Designing a minibinder against a bacterial endonuclease

The site on this bacterial endonuclease posed a mixed chemical problem. Long, flexible, positively charged arginine and lysine side chains projected from its helices, next to a loop carrying leucine and valine, so a binder had to face charged and nonpolar surface at once. All structures and outcomes here were computed, and none was checked by experiment.

Target sequence: MGRSQSATDHHGGRQPNRRERMSMILERDGNDCVWCRRAFDNHLVVPTTEHLVPRIKGGPSWIENEVAACKRCNNERGHRTLGEFADECEGLARKPDVARIIQSLERLTDAIASRGGQRRARPYVATQLRRLRRR

Starting binder, 87 residues: DERRREMLLDARALLDDAMRIRIARGEITPEQKEANAKAFEETGQVVNLPPVPEEEDEDETEEEREDREEILEDLRNARELMRRIAQ

Co-folded model of the target and the binder:
Amino acid sequence: MGRSQSATDHHGGRQPNRRERMSMILERDGNDCVWCRRAFDNHLVVPTTEHLVPRIKGGPSWIENEVAACKRCNNERGHRTLGEFADECEGLARKPDVARIIQSLERLTDAIASRGGQRRARPYVATQLRRLRRR
Amino acid sequence: DERRREMLLDARALLDDAMRIRIARGEITPEQKEANAKAFEETGQVVNLPPVPEEEDEDETEEEREDREEILEDLRNARELMRRIAQ
């Protein structure tokens, strides 16, 4: 079940914290890194929230803008676009879960439409969806 | 060997994440992070940094508490990986 509680809370507005969002993301998407596909564990592969639209590009801390990535891939991606990093991963013979990323961008598009604003994030999402769908 | 190299890369990413958060909190400088990244890769040690408070501060915001807890968790996991590498 991928229903998000980050956008609307039935109790009138408390937003889920980072730990709560991570738990929701793992339940939504499964227990593996979107980029390198390694399974998360307690020792080697540790998950973090990966912003689809980076904060510096106006990306919100909403679960619709987040997927799970291991700390290594998150660090390696930095501020690269989703398409750029997917290409880099594939050049290293990895198989990033592009379908999961597209689904998340579609949810983020809907969330932006519902909540408004996000002037910089909106065109970023549209551009990345076009690039990723052509793959 | 390949396994040890992979563990070191993951340990380094944990350290970098903790240090990035500490920079954002004003506890350390980017120069301190860079110097400790090199020392960590060479010796497995972090040097000359102020300690991370393990006690809750009653005046912390929820975000500050989450950041402190994430720093502590990242450092714990990085230490554990380095311990395994040394085996």

The starting binder met the target with helices 1 and 3. Its acidic E6, D10, D17, D67, E69, E70 and D74 formed salt bridges across target R18, R19, R38, K71 and R72, while its M7, L14 and L81 lay against the loop bearing target L44 and V46. Each candidate was made from, and compared with, the best design so far, called the parent sequence.

Candidate 1 combined E6K, D10P, L14N and L81I, and predicted affinity fell sharply. No reliable binding pose emerged. In the parent sequence, binder E6 had paired with target R72, D10 with target R38 and R72, and both leucines had covered the nonpolar loop. A reversed charge, a proline within helix 1 and the loss of nonpolar surface were all plausible causes, but could not be separated.

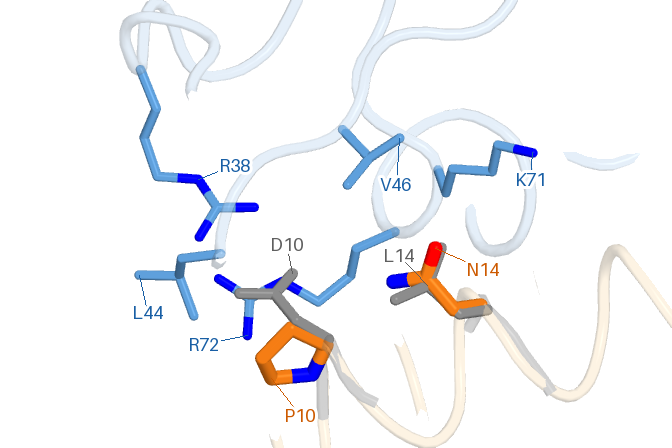
Binder changes D10P and L14N laid onto the parent pose near target R38, L44, V46, K71 and R72, with old side chains gray, new ones orange and target residues blue. Only one of the repeated predictions is pictured each time, with dashes for its possible hydrogen bonds; some don't hold up in repeat predictions, and the text doesn't count them.

Candidate 2, with L14E and R84Q, was predicted to bind far more weakly. It could not be placed with confidence. Binder L14 had rested against target V46 and K71, and binder R84, on helix 3, had hydrogen-bonded to target H43. Burying a carboxylate beside a valine was probably costly, though the change at position 84 may have contributed.

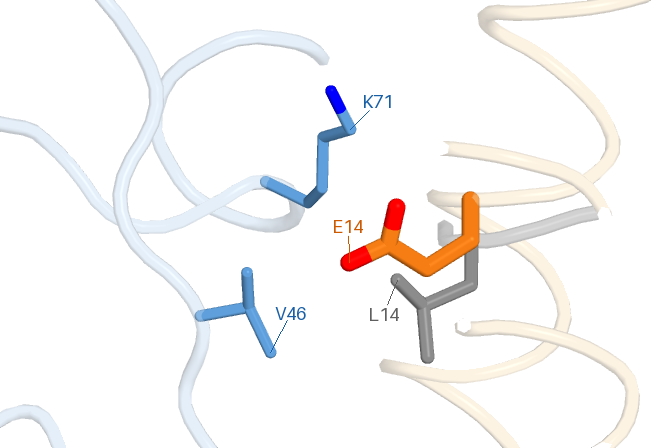
Binder change L14E with target V46 and K71.

Candidate 3 carried D10F, A37Y, T61E and E66R, a set predicted to be strongly deleterious. The binding mode was left uncertain. Binder A37 in helix 2 and T61 in a loop had made no lasting target contact, so suspicion fell on the others: D10F removed the acid facing target R38 and R72, and E66R put a positive charge where the binder had touched target N17 and R18.

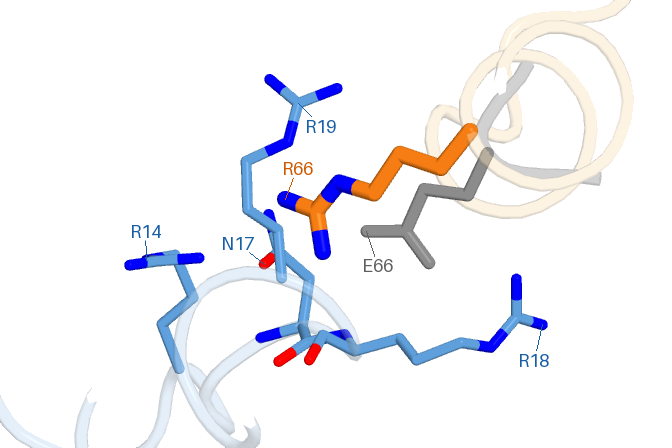
Binder change E66R laid onto the parent pose near target R14, N17, R18 and R19.

Candidate 4 introduced D17N and I21M in helix 1, and predicted affinity rose. Binder N17 still lay against target K71 but lacked the aspartate's salt bridge, while M21 grazed target R18, which the isoleucine had not steadily reached. These contacts did not clearly explain the gain, although they suggested that position 17 needed no charge. This became the parent sequence.

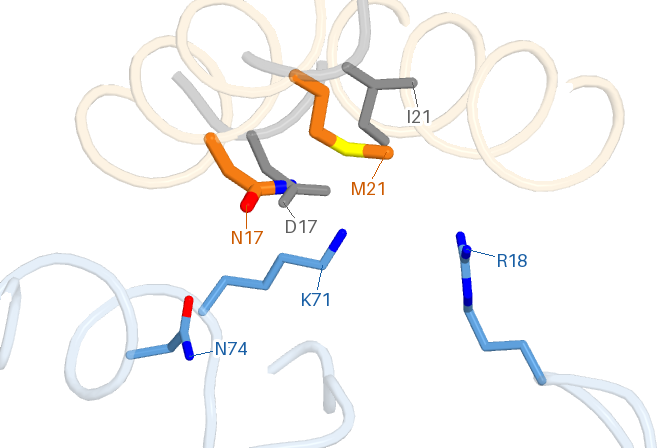
Binder changes D17N and I21M with target R18, K71 and N74.

In candidate 5, the single change E66W was predicted to be harmful. On helix 3, the glutamate had touched target N17 and R18 and hydrogen-bonded to the R18 backbone. Tryptophan lay against target N17 and R19 instead, and the hydrogen bond from binder E62 to target N17 also disappeared. The new packing apparently did not repay the lost polar contacts.

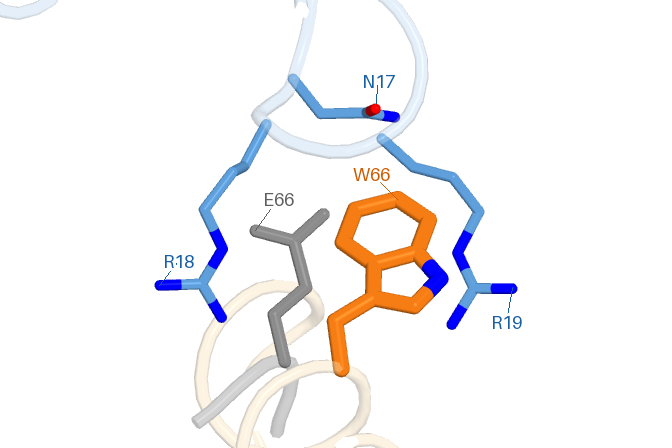
Binder change E66W with target N17, R18 and R19.

Candidate 6 paired M19Q with R20D, which together were predicted to be neutral. Binder position 19 had no steady target contact with either side chain. Binder R20 had only brushed target N74 and N75, and the aspartate lost that touch. This part of helix 1 seemed to contribute little, and the parent sequence was kept.

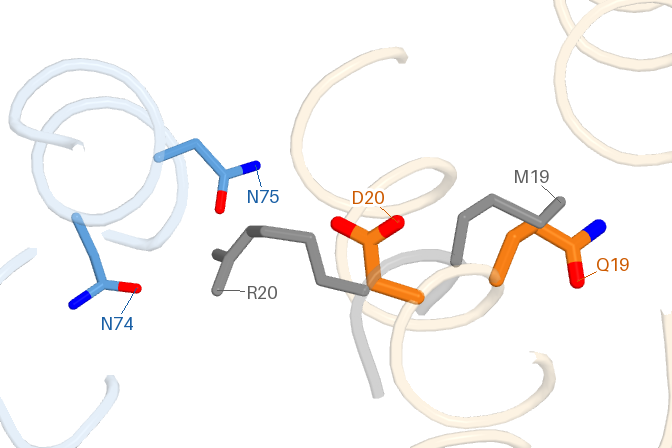
Binder changes R20D and M19Q with target N74 and N75.

Candidate 7 contained only D74Y, and its predicted affinity was much lower. Binder D74 on helix 3 had formed a salt bridge with target K71, and with tyrosine there, no dependable pose was found. The loss belonged to this position, and could have reflected the missing charge, the bulky ring or both.

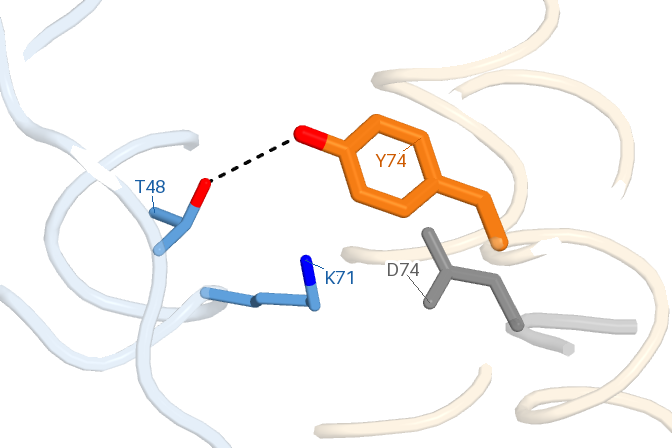
Binder change D74Y with target T48 and K71.

With D10V and D67W, candidate 8 was predicted to bind much more weakly. It had no well-defined pose. Binder D10 had paired with target R38 and R72, and binder D67 with target R18, so the changes probably loosened the charge pairing of both contact helices at once.

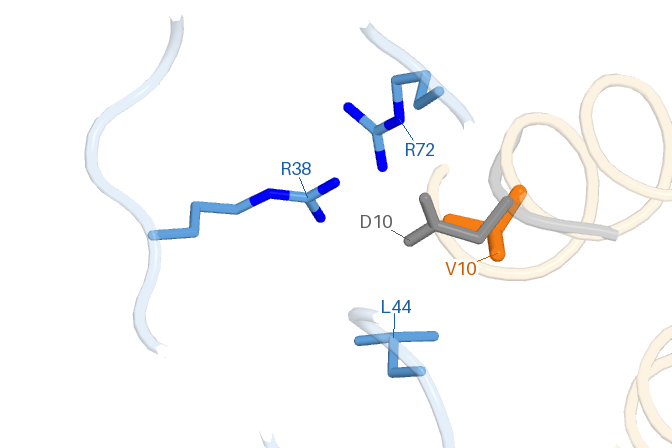
Binder change D10V laid onto the parent pose near target R38, L44 and R72.

Candidate 9 combined D10V with D16Q, and predicted affinity fell. Valine kept the contact with target L44 but could not pair with R38 or R72, and binder Q16 only skimmed target N75, where the aspartate had packed. Binder L9, L14 and E62 lost contact with target R72, V46 and N17, respectively, although binder D67 gained a salt bridge to target R55. The smaller loss than in candidate 8 suggested that D67W had added damage of its own there.

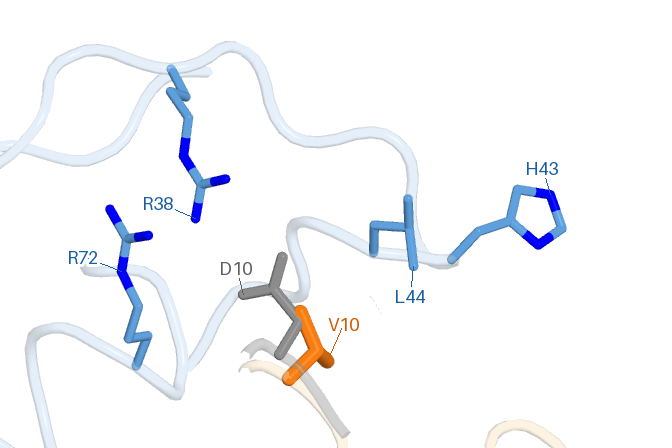
Binder change D10V with target R38, H43, L44 and R72.

Candidate 10 made one change in a binder loop, P50F, and was predicted to bind more tightly. Neither proline nor phenylalanine had steady contact with the target, and binder E62 and E66 both lost their contact with target N17. The contacts did not explain the improvement. P50F joined D17N and I21M in the parent sequence.

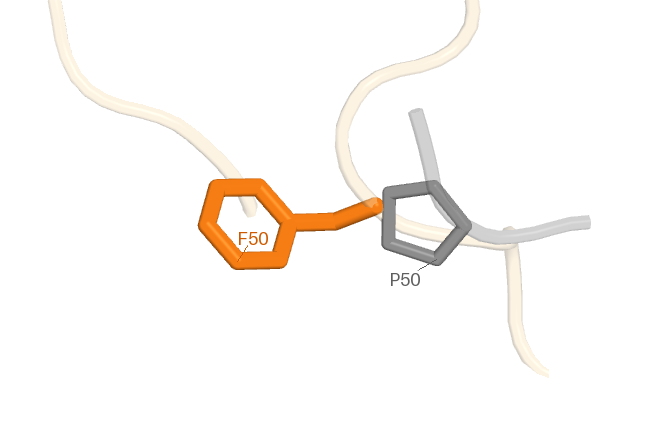
Binder change P50F, with no target residue near enough to be drawn.

Candidate 11 brought in L14Y, R20Y, E66Y and L81Y, which were predicted to be very harmful as a group. Binder Y14 and Y81 hydrogen-bonded to the backbone of target L44, and binder N77 and E80 gained contacts on the same loop. However, Y20 and Y66 had no stable partner, so the hold of position 66 on target R18 was gone, as was a salt bridge from binder E63 to target R55. Added contacts at the loop apparently could not offset losses elsewhere.

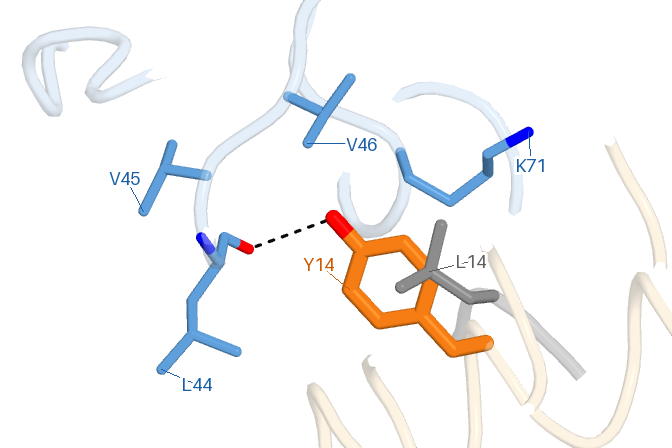
Binder change L14Y with target L44, V45, V46 and K71.

For candidate 12, carrying Q45E, E55S, D74A and N77F, predicted affinity dropped steeply. No trustworthy pose was obtained. Binder loop residues Q45 and E55 had not engaged the target, and binder N77 had only grazed target V46. Losing the salt bridge from D74 to target K71 was a likely contributor, in line with candidate 7, though the bulk of F77 could also have mattered.

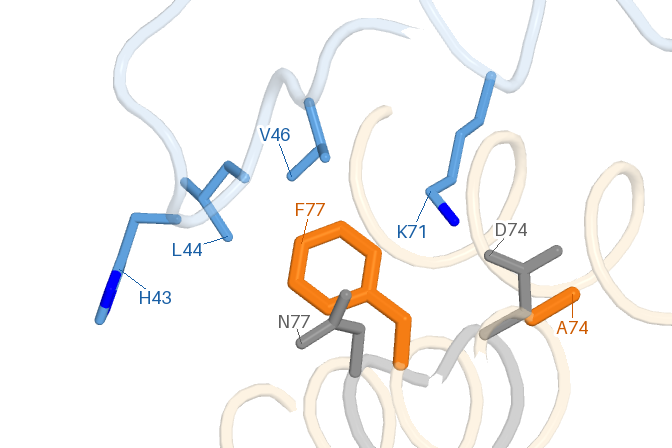
Binder changes N77F and D74A with target H43, L44, V46 and K71.

The changes in candidate 13, E6R, E63P, E66Q and D74L, were predicted to be severely deleterious. The complex could not be modelled confidently. The replaced acids had paired with target R72, R55, R18 and K71, respectively. Stripping that much complementary charge was a plausible cause, and proline may also have disturbed helix 3.

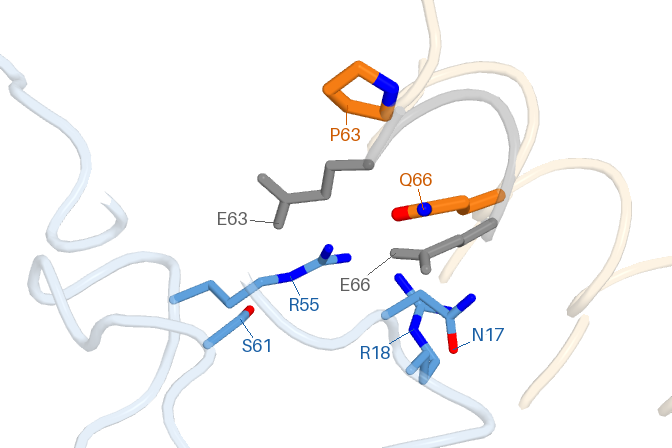
Binder changes E66Q and E63P laid onto the parent pose near target N17, R18, R55 and S61.

Candidate 14 carried E6G, D16N, N17S and D74W, and its predicted affinity was lower. Binder G6 kept a backbone hydrogen bond to target R72 and W74 lay against target K71, but neither retained the old salt bridge. Binder E63 and E66 also lost contacts with target R55 and R18. In return, binder N16 hydrogen-bonded to target N75, S17 settled against target K71, and A13 packed against both. That closer fit of helix 1 may explain why the loss was smaller than in other candidates lacking D74.

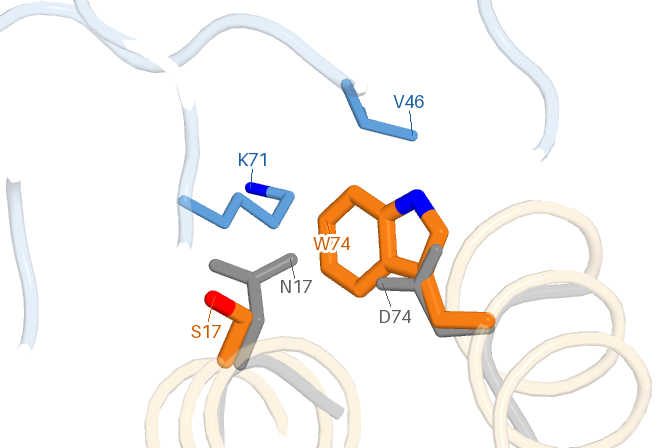
Binder changes D74W and N17S near target V46 and K71, with the parent binder laid onto the new pose.

Candidate 15 applied E66W alone to the parent sequence, which now included P50F, and was predicted to bind more weakly. The glutamate's salt bridge and hydrogen bond to target R18 gave way to packing against target N17 and R19 and a hydrogen bond from the binder backbone to R19. Binder N17 and N77 gained contact with target K71 and H43, but binder E63 lost target R55. Again, aromatic packing seemed a poor trade for polar contacts.

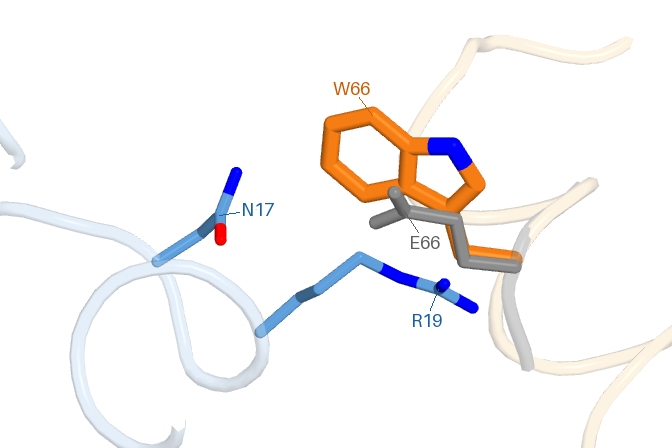
Binder change E66W near target N17 and R19, with the parent binder laid onto the new pose.

Candidate 16 combined D10F, R25Y, E66R and N77E, and predicted affinity was far lower. No convincing pose remained. Binder R25 and N77 had made little or no target contact, whereas D10 and E66 had both paired with target arginines. D10F and E66R had also appeared together in candidate 3, which made them the likelier causes without distinguishing between them.

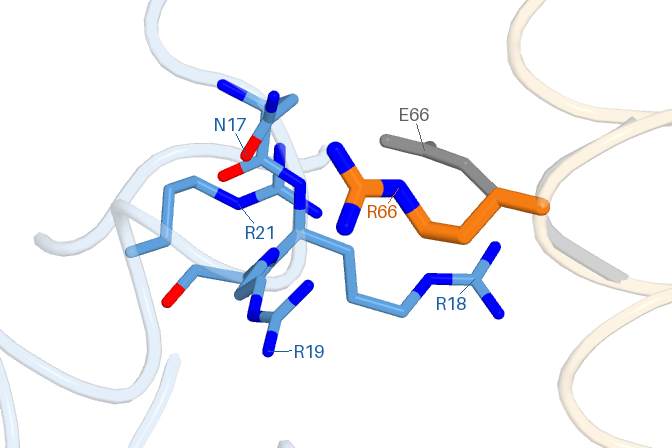
Binder change E66R laid onto the parent pose near target N17, R18, R19 and R21.

Candidate 17 carried N17T, R20D, E66W and L81V, a combination predicted to be beneficial. Where binder N17 had made only glancing contacts, T17 packed against target K71 and hydrogen-bonded to target N75, and the backbone of binder A13 gained a hydrogen bond to N75 too. Binder V81 kept the contact with target L44, D20 had no steady partner, and W66 again left target R18 for N17 and R19, with the salt bridge from binder E63 to target R55 lost. Since E66W alone had been predicted to be harmful, and R20D with M19Q harmless, threonine was a plausible source of the gain, but no candidate isolated it. All four changes were kept.

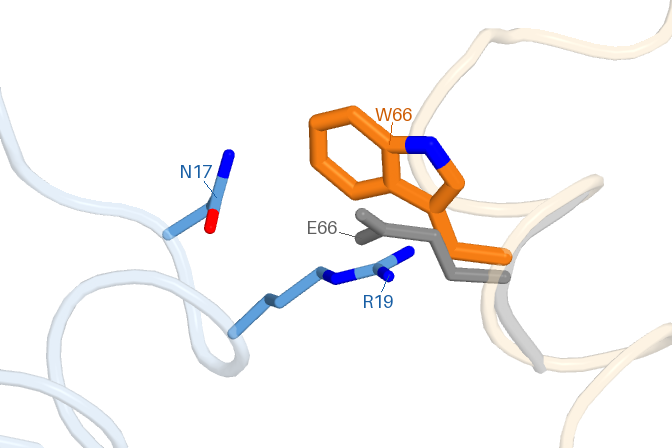
Binder change E66W beside target N17 and R19, with the parent binder overlaid on the new pose.

Candidate 17 was the best design overall. It differed from the start by D17T, R20D, I21M, P50F, E66W and L81V, had a confidently modelled interface, and was predicted to bind far more tightly than the starting binder.

Final sequence: DERRREMLLDARALLDTAMDMRIARGEITPEQKEANAKAFEETGQVVNLFPVPEEEDEDETEEERWDREEILEDLRNAREVMRRIAQ

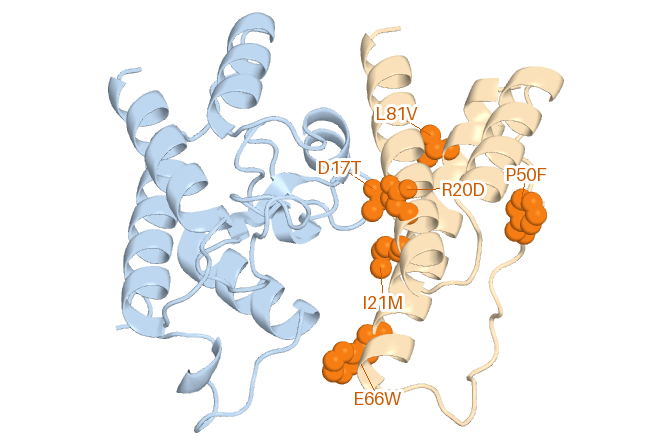
The whole final complex, with the target pale blue, the binder pale orange and side chains that differ from the start shown as orange spheres.

The predictions favored a binder that met the target's positive charges with acids on both contact helices: E6 for target R72, D10 for R38 and R72, D67 for R18, E70 for R18 and K71, and D74 for K71. The evidence was most direct for D74, and every candidate that replaced D10 also had lower predicted affinity. Beside these acids, the favored design kept modest nonpolar side chains, with binder M7, L14 and V81 on the loop around target L44 and V46, and binder L9 and A13 against target R72. At binder position 17, the predictions leaned toward a small, uncharged polar residue, such as a threonine reaching target K71 and N75.

Binder position 20 tolerated a charge reversal, and phenylalanine at 50 was predicted to be helpful without any steady target contact. At binder position 66, glutamate was favored over tryptophan in direct comparisons, even though tryptophan ended up in the best design. The predictions disfavored candidates that turned interface acids into basic or hydrophobic residues, put proline into a contact helix, or replaced binder L14 with a polar or aromatic side chain, although most such changes were seen only in combination.